Side-chain requirements for a nanobody against a Streptomyces helix-turn-helix protein

The site on this Streptomyces helix-turn-helix domain-containing protein mixes nonpolar side chains with acidic and amide groups. A binder must cover the former while compensating the latter for any water it displaces. All structures and outcomes here are computed, with binding judged from modelled interfaces and never measured.

Target sequence: MSIRLRTDAFRELAQTHGHLTMQQQATAAGLGIGTISRLRSGEPAGQRAVAALLTVYGVEFDDLFQVTATVPAPRKPVAV

Starting nanobody, numbered sequentially along the chain: DVQLQASGGGSVQAGGSLRLSCVASQNISSFVVLGWYRQVPGSQRERVALILESTTIYAGSVEGRFTISRDNAKNSIYLQMNNLKPEDSAVYYCRARDLRVYWGQGTQVTVSS

Structure prediction before any mutation:
Amino acid sequence: MSIRLRTDAFRELAQTHGHLTMQQQATAAGLGIGTISRLRSGEPAGQRAVAALLTVYGVEFDDLFQVTATVPAPRKPVAV
Amino acid sequence: DVQLQASGGGSVQAGGSLRLSCVASQNISSFVVLGWYRQVPGSQRERVALILESTTIYAGSVEGRFTISRDNAKNSIYLQMNNLKPEDSAVYYCRARDLRVYWGQGTQVTVSS
Repeated sequence: MSIRLRTDAFRELAQTHGHLTMQQQATAAGLGIGTISRLRSGEPAGQRAVAALLTVYGVEFDDLFQVTATVPAPRKPVAV
Repeated sequence: DVQLQASGGGSVQAGGSLRLSCVASQNISSFVVLGWYRQVPGSQRERVALILESTTIYAGSVEGRFTISRDNAKNSIYLQMNNLKPEDSAVYYCRARDLRVYWGQGTQVTVSS
């Protein structure tokens, strides 16, 4: 099972908090921009990222994250 | 079906301590998120503390006073509540999350000034 960001909810919360750019979102959460980018593209959230974003936005886990039973697809080779 | 049994509530004076326990009917390592919530009558349940595998998250109002922990061997999570305040009075619920949400029955915590 994986934890994934609810991207629409995150966008709305970030806008309400004035975090309009990924740099602002990363800075507010104490995360790297790459981490924010991967979360927004639907990659699984690690425990640290979950804690940081719940703390920043002060919302419930299910408001910002979902749990999926999806087994990650095998890693796809780039262009080959 | 998953069952969660919460216990350890009671009445204490302000500044006191209580320890809540929640025992699950199945292996708690199968849950993605475990936690404690509380509810004052007329309000929605609010998050008090969450624990993932090893990472903990606290509501700002309880940070530094409350500690969530887990014991996978006992299928249990705990909430140690120190320096209790009257505003901590509520019904406390444990919650477990996998693909579904499971709630324990509430345990009343009452803190008198």

Initially, the nanobody's CDR1 and CDR3 meet target M1, F61, D62 and V67, while CDR2 lies along the helix bearing target Q47, V50, A51 and L54. Framework R47 forms a salt bridge with target E60. Each candidate is built on and compared with the incumbent, the best design so far. Swaps always refer to the nanobody.

R95→T, in CDR3, is predicted to be tolerated, with essentially no change. Threonine gives up the salt bridge to target D62 and finds no steady partner, so that ion pair appears dispensable here. Nearby, the binder's R97 gains contact with target F61 and leaves the vicinity of target R6, while binder L52 and E53 lose contacts with target Q47. The incumbent stays.

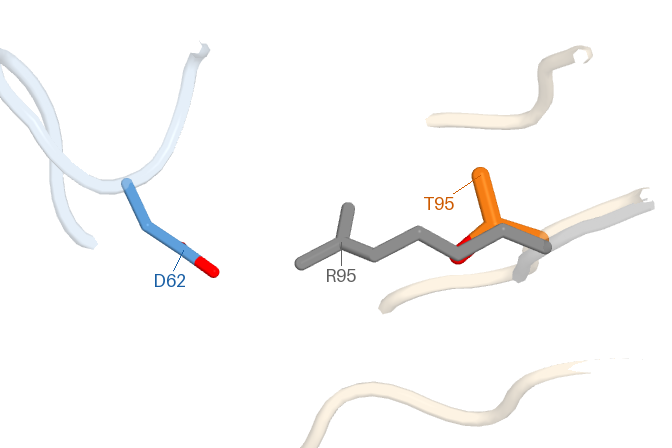
R95→T is shown beside target D62, with the old side chain gray, the new one orange and target residues blue, as in all close-ups. Each close-up shows one of several predicted models, with close polar atoms joined by dashes; only those that persist from model to model count as bonds in the text.

With V32→F in CDR1, predicted affinity is lower. Valine rests against target M1, I3 and V67, whereas the phenylalanine variant cannot be placed reliably. The ring may be too large for this nonpolar patch.

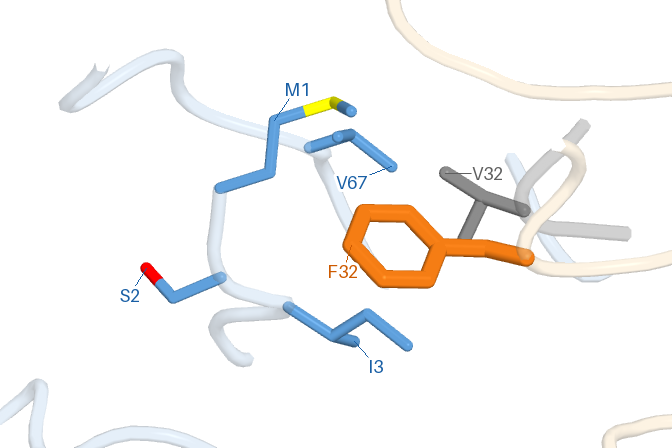
V32→F is shown with target M1, S2, I3 and V67.

R97→W, in CDR3, is predicted to be advantageous. Arginine pairs with target D62 and touches V67, but brings its positive charge near target R6. Tryptophan packs against target F61 and hydrogen bonds to D62, plausibly removing a repulsion and adding aromatic packing while still satisfying the acid. This candidate becomes the incumbent.

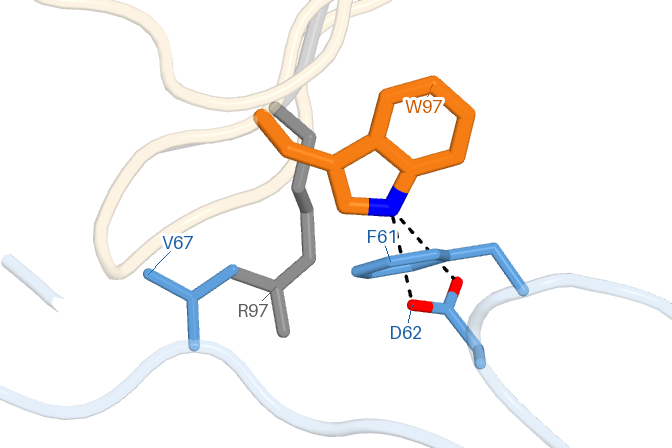
R97→W is shown with target F61, D62 and V67.

L50→T, in CDR2, is disfavored by the calculation. Leucine only grazes target L54 and F61, and threonine makes no lasting contact. Such a marginal loss explains little, although leucine may also support neighboring binder residues.

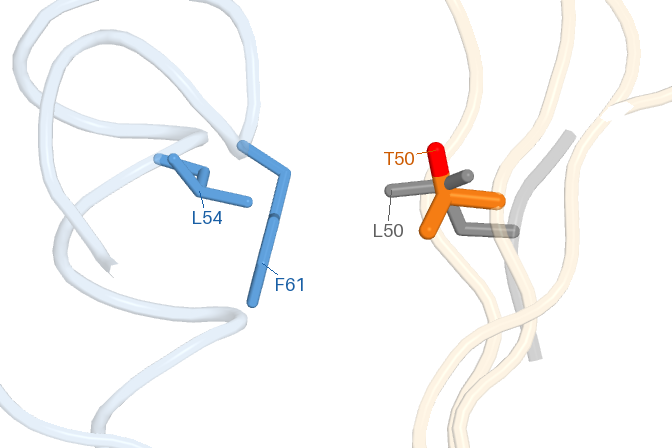
L50→T is shown with target L54 and F61.

For E53→P + T55→Y, both in CDR2, predicted affinity is lower. Both original side chains hydrogen bond to target Q47. Their replacements pack against it, and tyrosine keeps the backbone bond and reaches target A51. The added packing seems not to repay the lost polar contacts or proline's backbone constraint, but the swaps cannot be separated.

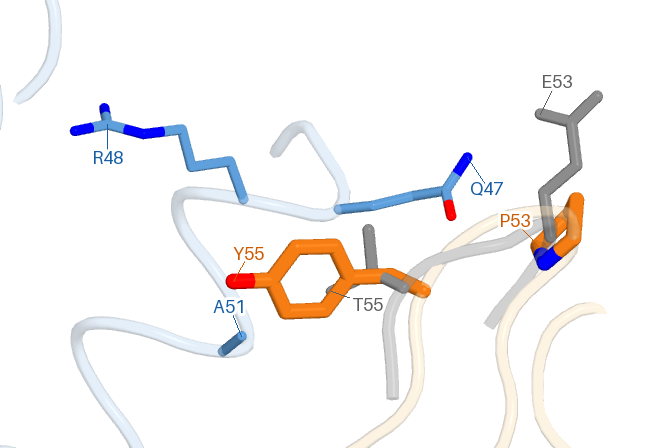
E53→P + T55→Y is shown with target Q47, R48 and A51.

V32→T + S54→A + D98→I + L99→K is predicted to be severely damaging. No dependable complex emerges. In the incumbent, V32 and L99 cover the nonpolar patch around target M1 and V67, D98 touches M1, and S54 hydrogen bonds to target Q47. Bringing a hydroxyl and a charge to that patch is a plausible cost, though no swap is isolated.

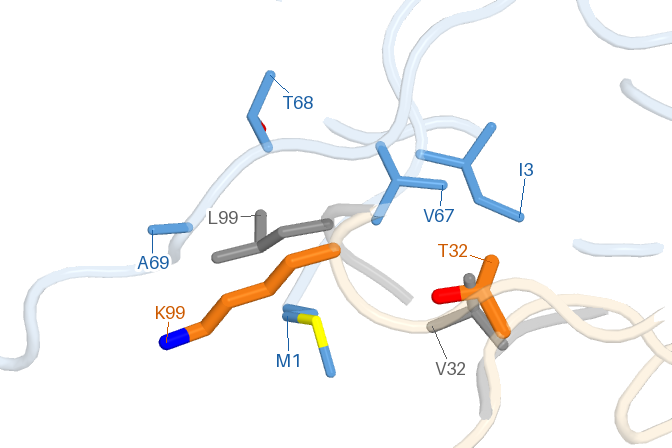
V32→T and L99→K are shown with target M1, I3, V67, T68 and A69, with the variant laid onto the earlier design's pose.

L52→S, in CDR2, is strongly disfavored by the calculation. Leucine lies against target Q47 and V50, and with serine the binding position becomes uncertain. A small polar group probably cannot replace that hydrocarbon surface.

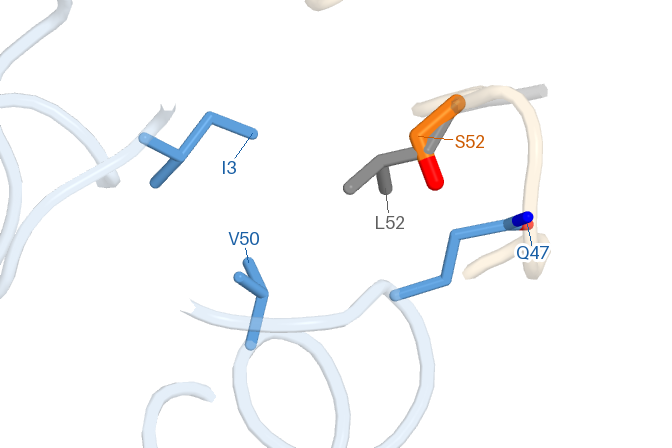
L52→S is shown with target I3, Q47 and V50, with the variant superimposed on the earlier design's pose.

Predicted affinity is lower with S54→Q + T55→H. Both positions keep their backbone bonds to target Q47. Histidine also preserves the side-chain bond and adds packing against target R48, but glutamine loses the bond made by serine's hydroxyl. That loss, or the combined bulk, may account for the result.

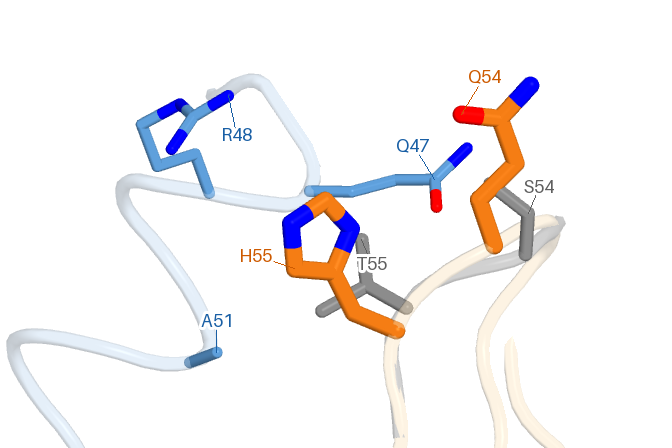
S54→Q + T55→H is shown with target Q47, R48 and A51.

The calculation heavily disfavors S30→D + E53→P + T55→S + W97→R and yields no trustworthy pose. The candidate alters a glancing contact with target M1, changes residues bonded to target Q47, and removes the indole from target F61. Undoing the earlier gain at position 97 probably contributes, but the other swaps may too.

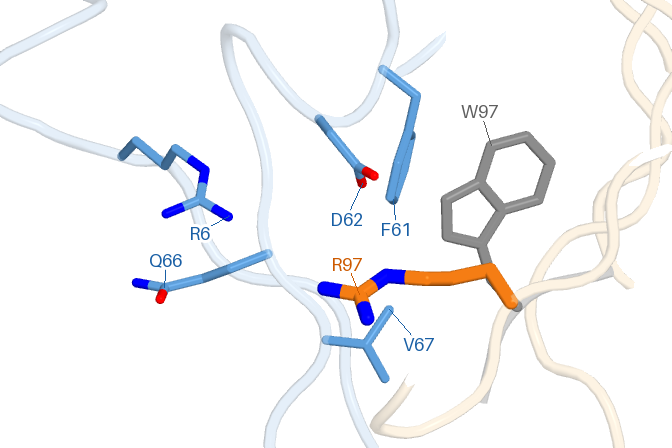
W97→R is shown with target R6, F61, D62, Q66 and V67.

With L99→S in CDR3, predicted affinity is far lower. Leucine spans target M1, V67 and T68, and the serine variant has no well-defined placement. Since this swap stands alone, it suggests that the interface depends heavily on leucine's nonpolar coverage.

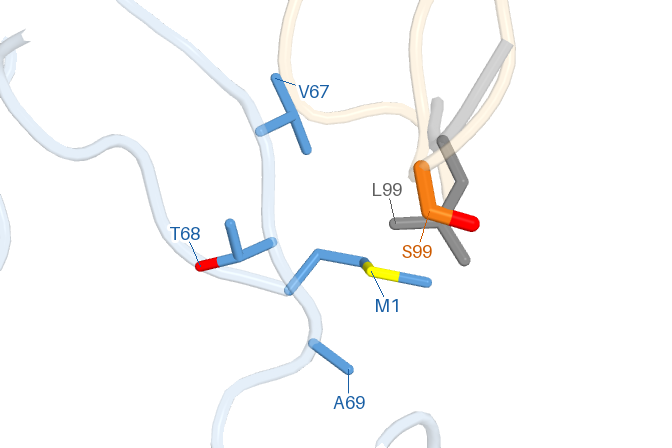
L99→S is shown with target M1, V67, T68 and A69.

S30→F + I57→W + R95→Y + W97→N is predicted to be highly damaging. The complex is not modelled with confidence. A large ring replaces the isoleucine lying on target A51 and L54, the salt bridge to target D62 is removed, and the indole on target F61 becomes a small amide. Crowding and lost packing are both possible causes.

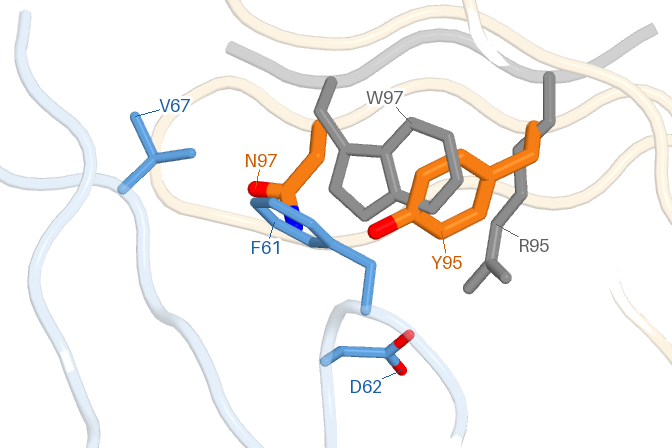
W97→N and R95→Y are shown with target F61, D62 and V67.

V33→A + I57→Y + L99→R + V101→L gives much lower predicted affinity, without a credible pose. The original residues contact, respectively, target F61, the A51/L54 surface, the M1/V67 patch and, faintly, D62. Arginine at 99 is a reasonable suspect given the result with serine, although responsibility cannot be assigned.

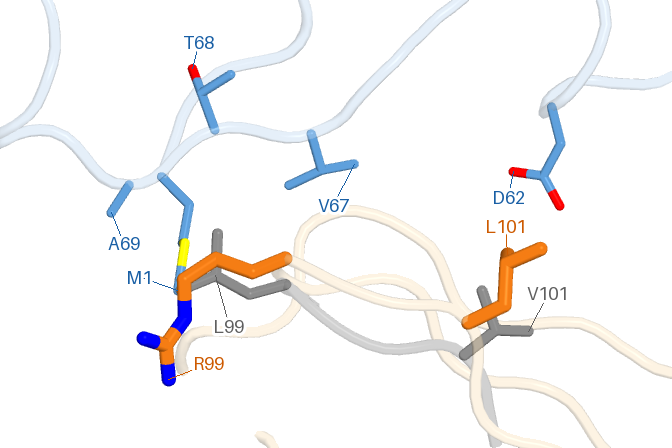
L99→R and V101→L are shown with target M1, D62, V67, T68 and A69.

S54→H + T55→S + W97→Y + L99→I is also strongly disfavored by the calculation, and its placement is unresolved. Several swaps are conservative, yet together they disturb the contacts at target Q47, F61, D62 and V67. Preserving chemical class may be insufficient where shape matters, though histidine at 54 could equally be the cause.

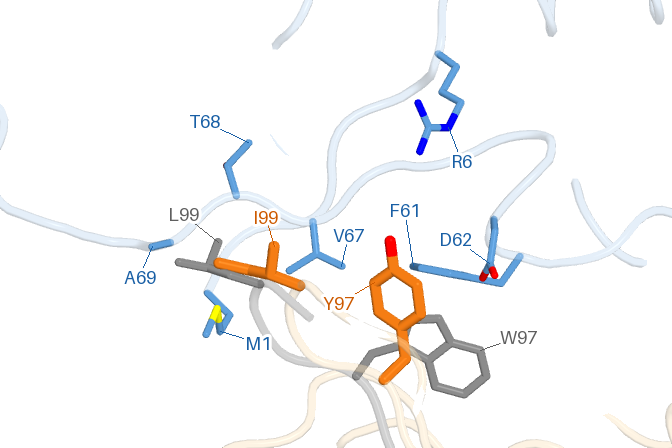
W97→Y and L99→I are shown with target M1, R6, F61, D62, V67, T68 and A69.

For V33→A + T56→A, predicted affinity is higher. Alanine at 33, in CDR1, packs against target F61 as valine does, while position 56, in CDR2, has no steady target contact before or after. The contacts do not explain the gain, and both swaps pass together into the new incumbent.

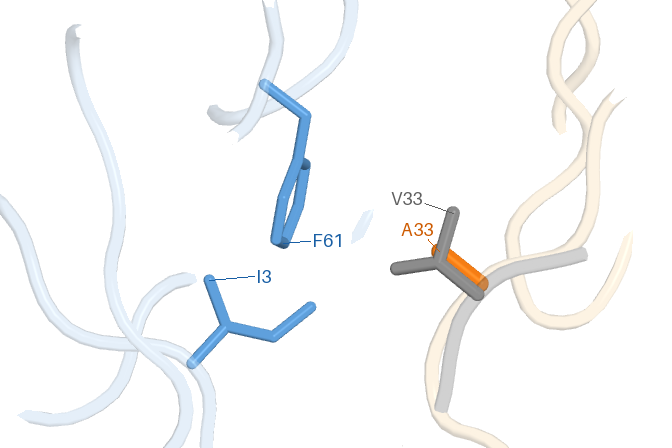
V33→A is shown with target I3 and F61.

I57→Y + D98→F is predicted to be very damaging. Aromatic rings replace the residues touching target A51, L54 and M1, and no reliable arrangement is found. Every candidate with a ring at 57 fares badly, suggesting limited room against the helix, but each also carries other swaps.

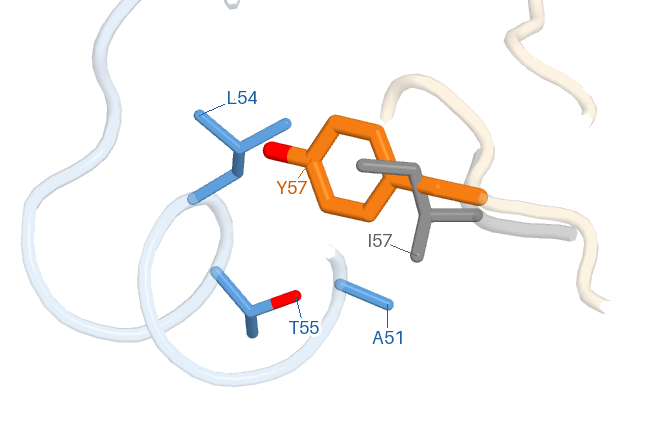
I57→Y is shown with target A51, L54 and T55.

L52→G makes predicted affinity much lower. Glycine removes the side chain covering target Q47 and V50, and the pose becomes uncertain. Added loop flexibility may contribute, but the similar result with serine points to lost packing.

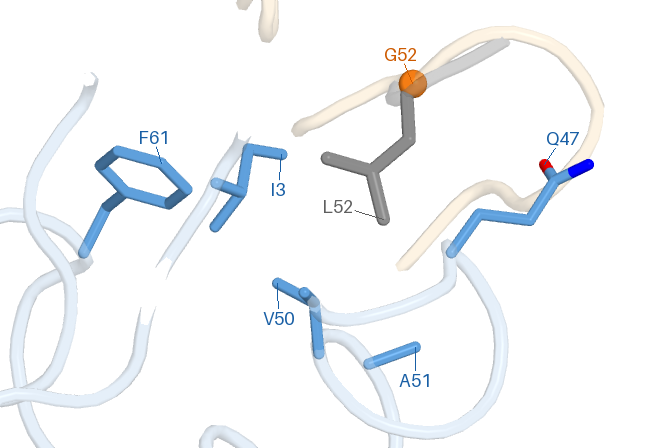
L52→G is shown with target I3, Q47, V50, A51 and F61, with the variant laid onto the earlier design's pose.

L52→V + R95→H is sharply disfavored by the calculation, with no settled binding position. Valine is nonpolar but shorter than leucine, and may fail to reach target Q47 and V50. Histidine replaces the arginine paired with target D62. Since threonine is tolerated at 95 in the starting design, position 52 is the likelier, though unproven, cause.

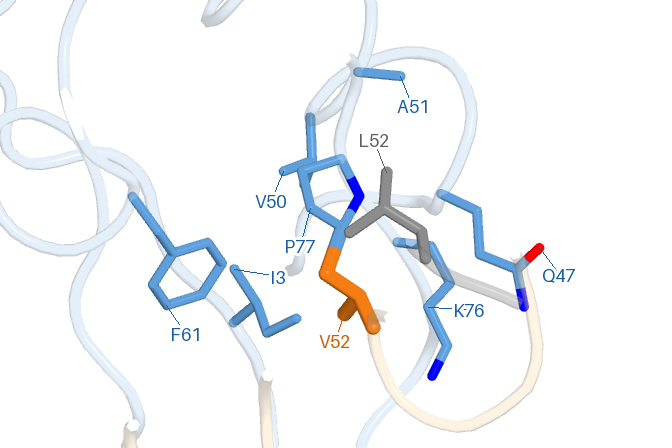
L52→V is shown with target I3, Q47, V50, A51, F61, K76 and P77.

S30→D + S54→T + T55→V + V101→S is favored by the calculation. Threonine at 54 retains the backbone and side-chain bonds to target Q47. Valine at 55 loses the hydroxyl bond but keeps the backbone bond and packing, and binder E53 gains a backbone bond to Q47. Positions 30 and 101 still only brush target M1 and D62. Compact branched residues may seat CDR2 better, though no single swap can be credited. All are carried forward.

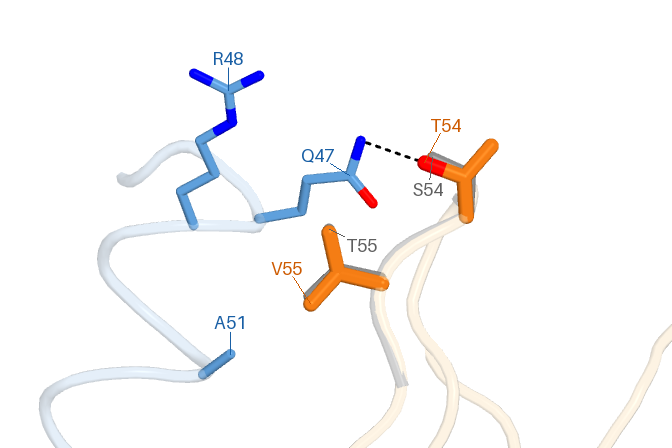
T55→V and S54→T are shown with target Q47, R48 and A51.

The best design overall therefore carries S30→D + V33→A + S54→T + T55→V + T56→A + R97→W + V101→S. Its predicted affinity is far higher than that of the start, and its interface is modelled with confidence.

Final sequence: DVQLQASGGGSVQAGGSLRLSCVASQNISDFVALGWYRQVPGSQRERVALILETVAIYAGSVEGRFTISRDNAKNSIYLQMNNLKPEDSAVYYCRAWDLRSYWGQGTQVTVSS

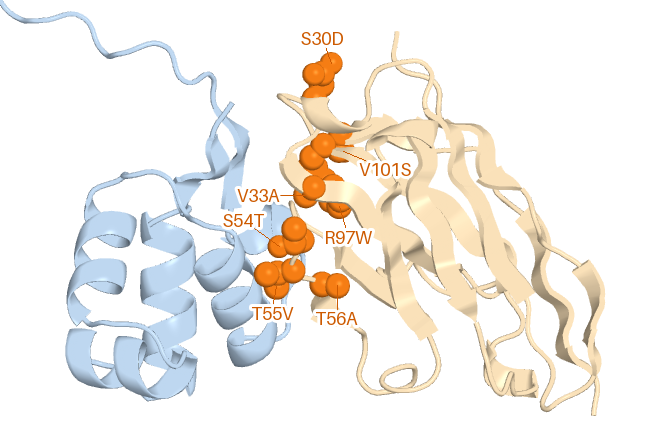
The final complex is shown with the target pale blue, the binder pale orange and side chains that differ from the start as orange spheres.

For this target, the predictions favor well-fitted aliphatic side chains on the nonpolar surfaces: binder L52 against target Q47 and V50, L99 and V32 on the patch formed by target M1, I3 and V67, and, less certainly, I57 against target A51 and L54. At position 97 they favor tryptophan, which serves both target F61 and D62. Target Q47 is best met by the backbone of binder residues 53 to 55, with a small hydroxyl-bearing residue at 54 and a compact one at 55. Binder Y37 and R47 add hydrogen bonds to target E60 and the V59 backbone, while the salt bridge from binder R95 appears optional. The calculations argue against small or polar replacements for L52 and L99, threonine at 50, phenylalanine at 32 and arginine at 97, and, on evidence from combined swaps alone, against proline at 53 and bulky residues at 54, 55 and 57.